# Editing an antibody against a Stenomitos frigidus acetyltransferase

The target is an acetyltransferase from Stenomitos frigidus, or possibly one domain of it. Its site spans helices and loops, mixing charged side chains with hydrophobic patches.

Target sequence: MLLQDKRTGSLIEVVEIVDLINPAKDKISGRVQSGEEEQDKEPIAKATLVFPSGESLPRCWIDADYRETKTSGK

Starting antibody Fv: VH: EVQLVQSGAEVKKPGESLRISCKGSGYTFIYFPIEWVRQMPGKGLEWMGDIFPIISLINYSPSFQGHVTISADKSISTAYLQWSSLKASDTAMYYCARESSDIGFGYGYWGQGTLVTVSS VL: DIVMTQTPLSLPVTPGEPASISCKSSQSLFSKSMGKDALTWYLQKPGQSPQLLIYWASDRASGVPDRFSGSGSGTDFTLKISRVEAEDVGVYYCQNDKALPLTFGQGTKLEIK

Predicted complex (target, then binder):
Amino acid sequence: MLLQDKRTGSLIEVVEIVDLINPAKDKISGRVQSGEEEQDKEPIAKATLVFPSGESLPRCWIDADYRETKTSGK
Amino acid sequence: EVQLVQSGAEVKKPGESLRISCKGSGYTFIYFPIEWVRQMPGKGLEWMGDIFPIISLINYSPSFQGHVTISADKSISTAYLQWSSLKASDTAMYYCARESSDIGFGYGYWGQGTLVTVSS
Amino acid sequence: DIVMTQTPLSLPVTPGEPASISCKSSQSLFSKSMGKDALTWYLQKPGQSPQLLIYWASDRASGVPDRFSGSGSGTDFTLKISRVEAEDVGVYYCQNDKALPLTFGQGTKLEIK
Repeated sequence: MLLQDKRTGSLIEVVEIVDLINPAKDKISGRVQSGEEEQDKEPIAKATLVFPSGESLPRCWIDADYRETKTSGK
Repeated sequence: EVQLVQSGAEVKKPGESLRISCKGSGYTFIYFPIEWVRQMPGKGLEWMGDIFPIISLINYSPSFQGHVTISADKSISTAYLQWSSLKASDTAMYYCARESSDIGFGYGYWGQGTLVTVSS
Repeated sequence: DIVMTQTPLSLPVTPGEPASISCKSSQSLFSKSMGKDALTWYLQKPGQSPQLLIYWASDRASGVPDRFSGSGSGTDFTLKISRVEAEDVGVYYCQNDKALPLTFGQGTKLEIK
């Protein structure tokens, strides 16, 4: 899966999608795409990432308080 | 560009079944939840529930749980809202919505609405 | 459930004048992880689908004129229109976007008098 660093336009290969969709994780393990050479994994902040279209990541991937269910009656 | 296109208006009788649809295009459908919102004639907006296709999660408002079924077909990027037995009180406009593409959130993409009329 | 209470329910306004709509939630809408209040405002113009105006209590959606502003925190929120125009007619809704079930205010109908 490829995402984009919104600051540089660089493409990022996501190593573990489960970290990407988990709102409790603020970073993912990713590989910056650079030519044909395989890059090492590095931690990359989700806050810098968008889809290659430029669209923002879903709120449910980045907001750990999204859709709380315990607030009823309080 | 992100679009949500809903199925056409329906005129039904009490007790009949119905499934209405919301087709998403211009984005990867499974990444974003689809919300369903009811608006009874002359009334406000009511959240019915949603579906998270990537994790196969469906949430219902307590007011609608057991009365409607929310589902999706990922292969055609389509969410559904379904009744097994319609009531006259189901007469309403039904919207689907998806969160905005901006750096913030909120539901910026809405379908055009599906008017459901249930009368004898 | 978080109850959203809007006041007023009907708001007749002379064109060019300011308008203000209050929204109160029965519980805090503050998101610790985002550091912002998950309160959203919509406008539904006559015969149209709702359109997003404000998210995170104070952030304007793309294309929304700067005469619209949102403020408040915790449980008390306000939408202001600095100078009402004819195209602002419709029903305004606030929404709890913090916790399930998602809930809307009852709506405020803005009309030109």

Binder residues are marked HC (heavy chain) or LC (light chain), and unmarked residues belong to the target. Numbering is sequential along each chain. Every structure and effect on binding here is computed by a predictive model, not measured. Each design is compared with the parent sequence, the best one so far.

## Around target R59 and D63

What happens with F to I at HC position 105, in CDR-H3? Computed binding goes down. The phenylalanine has no consistent partner, while isoleucine rests against R59. However, HC S101 stops packing against E55 and HC Y107 loses its hydrogen bond to R67, which may outweigh the gain.

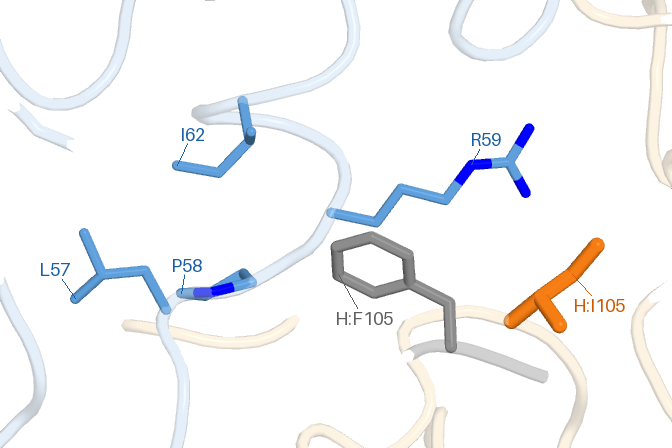
F to I at HC position 105, with the old side chain gray, the new one orange, and target L57, P58, R59 and I62 blue. Only one of the repeated predictions is pictured each time, with dashes for its possible hydrogen bonds; the description keeps to bonds found in a majority of the models.

How does S to N at LC position 31, in CDR-L1, fare? It is predicted to boost binding and joins the parent sequence. Both residues hydrogen-bond to D63. LC S33 gains packing against D65 while some LC hydrogen bonds disappear, so the contacts do not clearly explain the improvement.

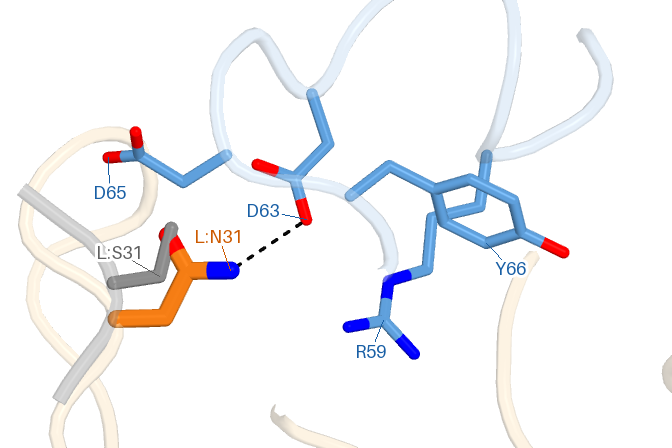
S to N at LC position 31, beside target R59, D63, D65 and Y66.

## Around target R67 and I21

What about D to W at HC position 50, in CDR-H2? This design underperforms in silico. Aspartate forms a salt bridge with R67, whereas tryptophan only grazes Y66 and R67, and HC F52 loses its packing against Y66. Trading a charge pair for a loosely seated ring is the likely cost.

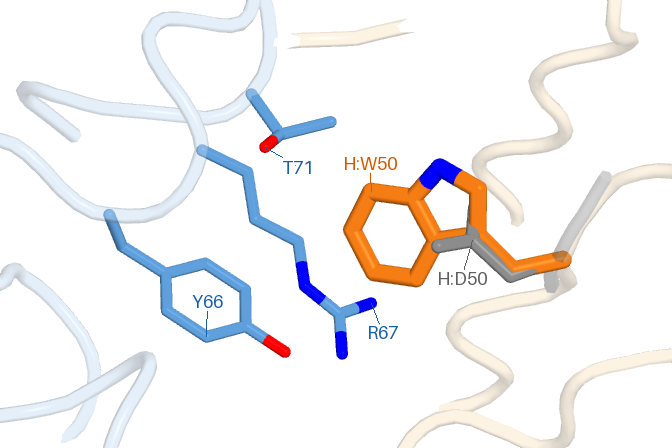
D to W at HC position 50, near target Y66, R67 and T71.

Does A to S at LC position 99, in CDR-L3, matter? Predicted binding is about the same, and alanine stays. Either residue merely brushes R67 and E68, so the added hydroxyl apparently finds no partner.

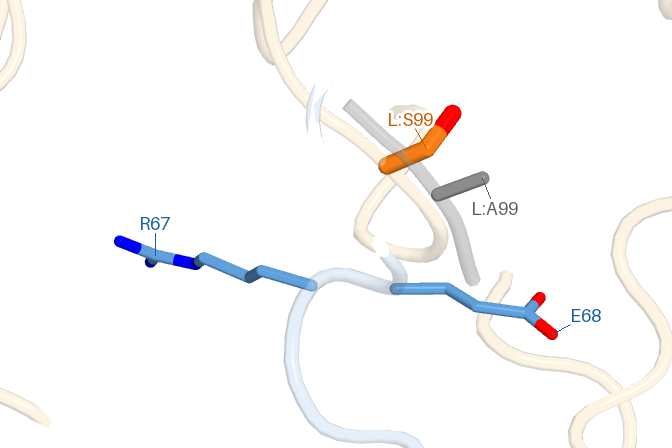
A to S at LC position 99, beside target R67 and E68.

What follows from I to V at HC position 54, in CDR-H2? The edit is predicted to diminish binding. Isoleucine lies against hydrophobic I21, and valine, one carbon smaller, seems unable to hold that contact. HC E99 also loses its packing against P58.

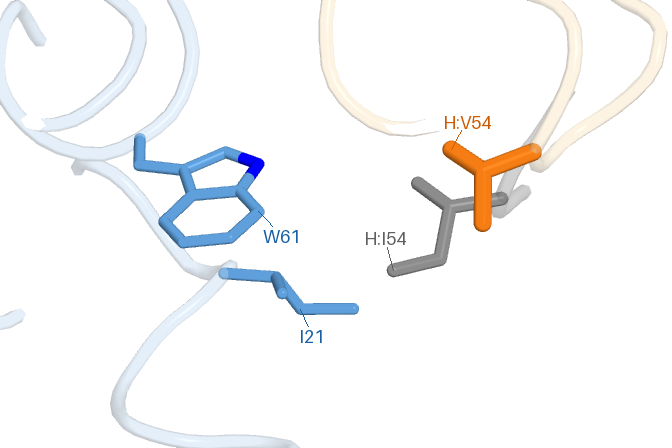
I to V at HC position 54, with target I21 and W61.

And Y to A at HC position 107, in CDR-H3? It is predicted to be tolerated, with no gain, and is not kept. The tyrosine's hydrogen bond to R67 vanishes, but HC E99 shifts from P58 and R59 to Y66 and a salt bridge with R67, which may compensate.

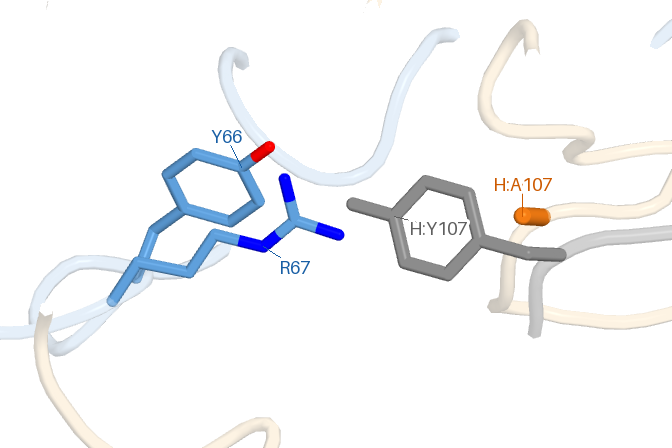
Y to A at HC position 107, near target Y66 and R67.

## Along the target from S56 to T69

What does F to E at HC position 52, in CDR-H2, do? Predicted binding is stronger, and the edit is carried forward. Phenylalanine touches C60 and Y66. Glutamate keeps only C60, which HC P33 now also meets. An acid may suit the neighborhood of R67, though no salt bridge between them appears in this design.

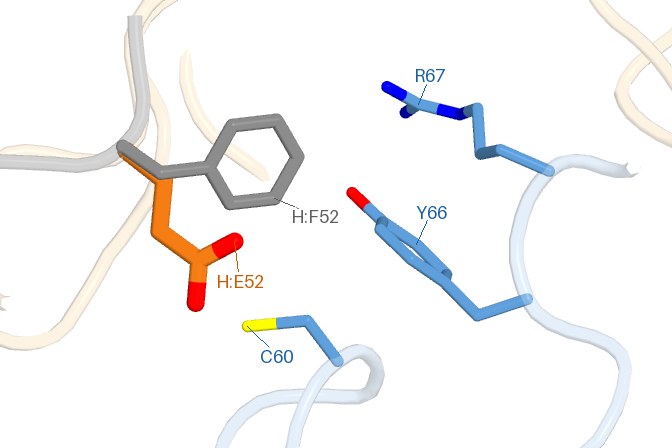
F to E at HC position 52, with target C60, Y66 and R67.

How about I to G at HC position 103, in CDR-H3? Computed binding goes up, making this design the parent sequence. Isoleucine hardly reaches S56, while glycine hydrogen-bonds to it through the backbone. Glycine's flexibility probably lets the loop settle into that position.

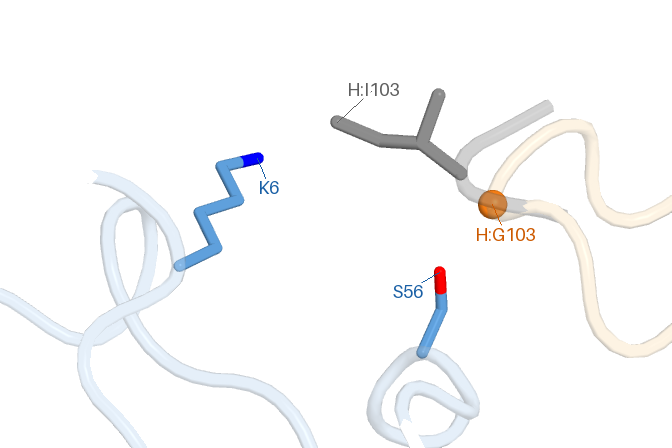
I to G at HC position 103, near target K6 and S56.

What comes of E to N at HC position 99, in the same loop? It is predicted to be damaging. Glutamate lies against P58 and hydrogen-bonds to the R59 backbone. The shorter, neutral asparagine does neither and only skims Y66 and R67, suggesting that reach, charge or both matter here.

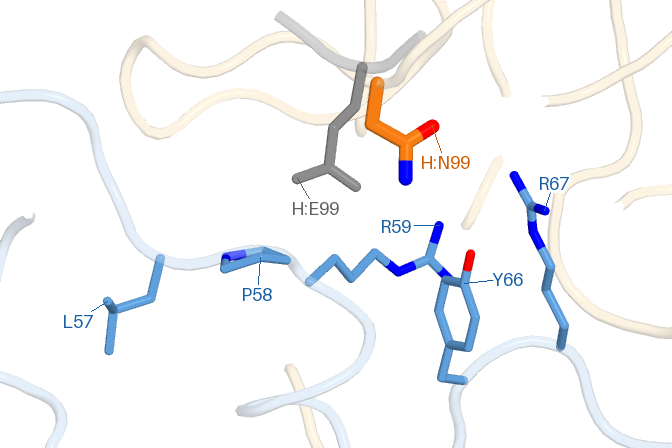
E to N at HC position 99, with target P58, R59, Y66 and R67.

Does L to A at LC position 100, in CDR-L3, shift the prediction? Computed binding holds level, so the parent sequence keeps leucine. Packing against R67 and T69 gives way to a backbone-to-backbone hydrogen bond with R67, plausibly an even trade.

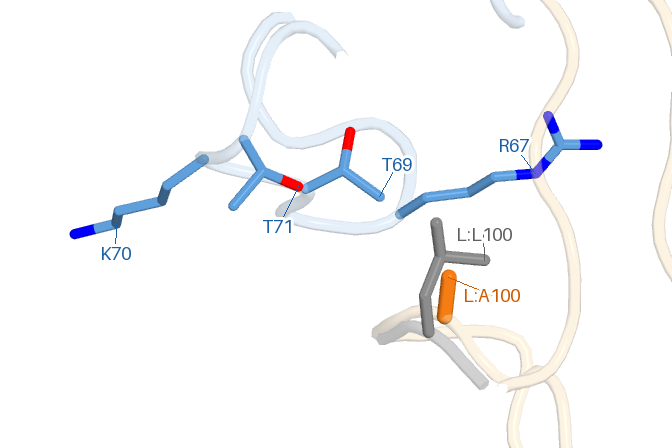
L to A at LC position 100, beside target R67, T69, K70 and T71.

## Beside target I21 and I62

What is the effect of I to F at HC position 54? The design performs about as well in silico, and isoleucine stays. In this parent sequence isoleucine only grazes I21, while the larger ring presses against both I17 and I21. Extra hydrophobic contact evidently need not bring a predicted gain.

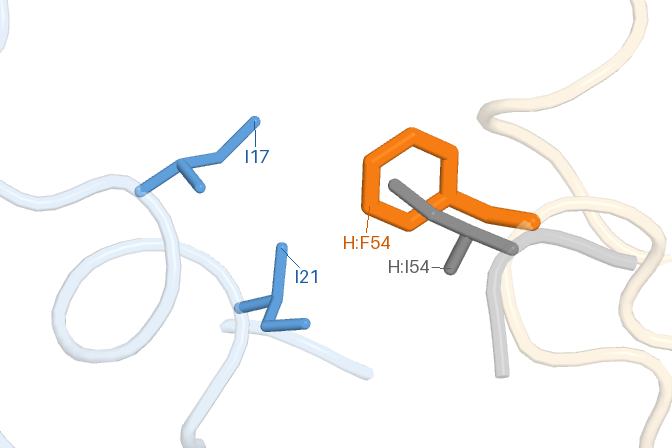
I to F at HC position 54, with target I17 and I21.

And F to A at HC position 105? Predicted binding is essentially unchanged, and the edit is left behind. Phenylalanine by now rests against R59 and I62, whereas alanine scarcely meets R59, and hydrogen bonds from HC G103 and HC Y107 drop out. The ring seems dispensable, so isoleucine's earlier setback may reflect its branched shape or the different parent sequence.

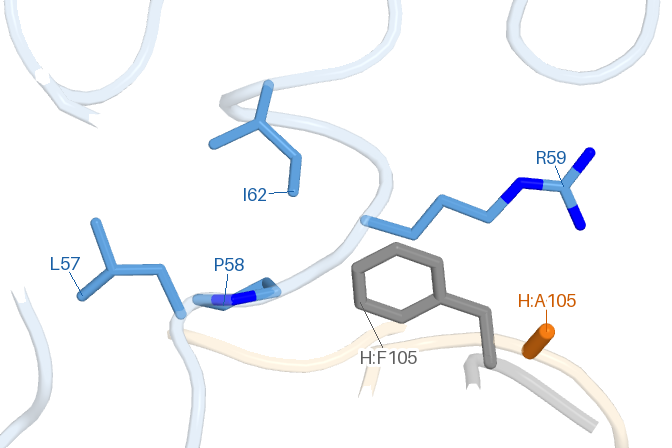
F to A at HC position 105, near target L57, P58, R59 and I62.

## Along the target from D63 to T71

How does N to W at LC position 31 turn out? Predicted binding is weaker. Tryptophan spreads over R59, D63, D65 and Y66 but gives up the hydrogen bond to D63, and LC S33 loses hold of A64. Packing alone seems a poor substitute for that bond on this acidic patch.

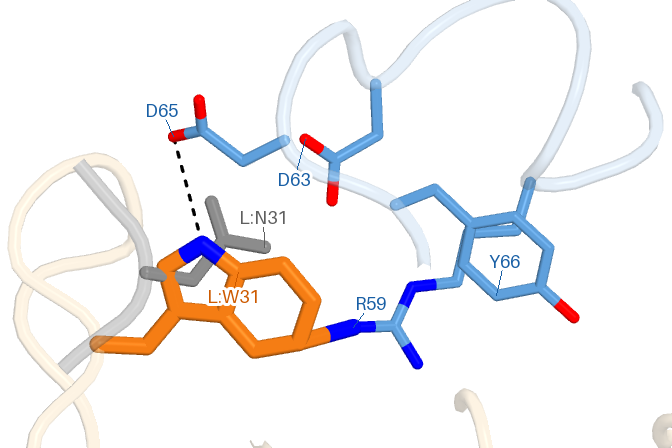
N to W at LC position 31, beside target R59, D63, D65 and Y66.

What if L to R at HC position 57, N to Y at LC position 31 and L to A at LC position 100 come together? The design outperforms the parent sequence in silico, and all three edits are kept.

LC Y31 retains the hydrogen bond to D63, adds one to R59, and lies against D63, D65 and T69. In CDR-H2, where leucine had no lasting contact, HC R57 hydrogen-bonds to T71 and touches R67 despite their like charges. LC A100 exchanges leucine's packing against R67 and T69 for a backbone bond with T69 and contact with K70. Meanwhile, HC E35 and HC D50 switch their salt bridges from R67 to K70. The alanine edit was neutral alone and the others are not isolated, so no single edit earns the credit.

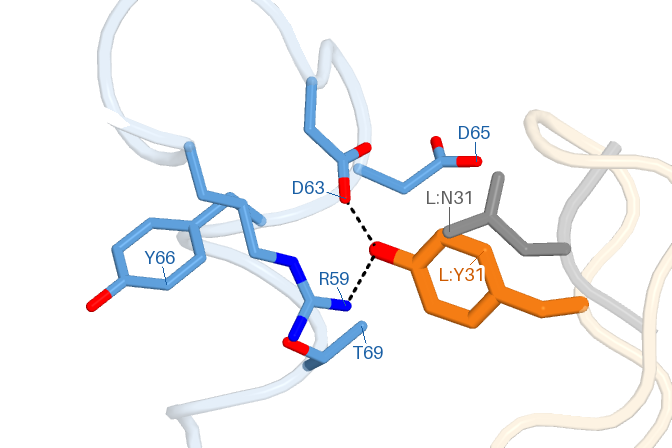
N to Y at LC position 31, with target R59, D63, D65, Y66 and T69.

What does reversing a charge, R to E at HC position 57, bring? Computed binding hardly moves, and arginine stays. Glutamate turns the like-charge pairing with R67 into a salt bridge, but the T71 hydrogen bond goes, as does LC L102's packing against K70. These effects may cancel.

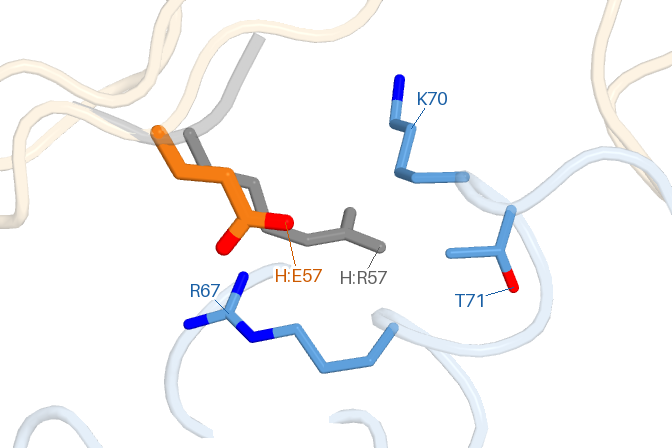
R to E at HC position 57, near target R67, K70 and T71.

## The whole interface

The best design is the one from the triple edit, with far stronger predicted binding than the start. Altogether it carries HC E52, HC R57, HC G103, LC Y31 and LC A100.

Its sequence: VH: EVQLVQSGAEVKKPGESLRISCKGSGYTFIYFPIEWVRQMPGKGLEWMGDIEPIISRINYSPSFQGHVTISADKSISTAYLQWSSLKASDTAMYYCARESSDGGFGYGYWGQGTLVTVSS VL: DIVMTQTPLSLPVTPGEPASISCKSSQSLFYKSMGKDALTWYLQKPGQSPQLLIYWASDRASGVPDRFSGSGSGTDFTLKISRVEAEDVGVYYCQNDKAAPLTFGQGTKLEIK

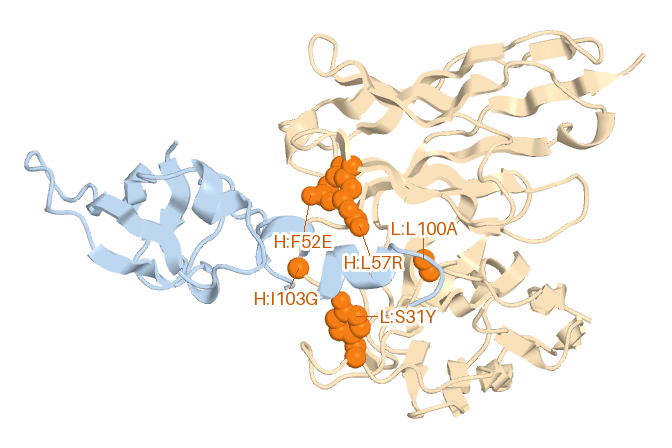
The final complex, with the target pale blue, the binder pale orange and side chains that differ from the start as orange spheres.

The predictions favor acids facing the target's basic residues: HC E35 and HC D50 at K70, and HC E52 at R67. In CDR-H3, they favor glutamate at HC 99 to reach the R59 backbone and glycine at HC 103 beside S56. HC 54 suits a hydrophobic side chain large enough to reach I21, and LC 31 suits one that hydrogen-bonds to D63, either asparagine or, with its companion edits, tyrosine. HC Y31 and HC F32 cover F51 and HC R98 pairs with E55, though no edit tests them.

The predictions are indifferent to serine at LC 99, glutamate in place of arginine at HC 57, and alanine at HC 105 or HC 107. They disfavor tryptophan at HC 50 or LC 31, valine at HC 54, asparagine at HC 99 and isoleucine at HC 105. On this site, they tend to reward well-placed polar partners over added bulk.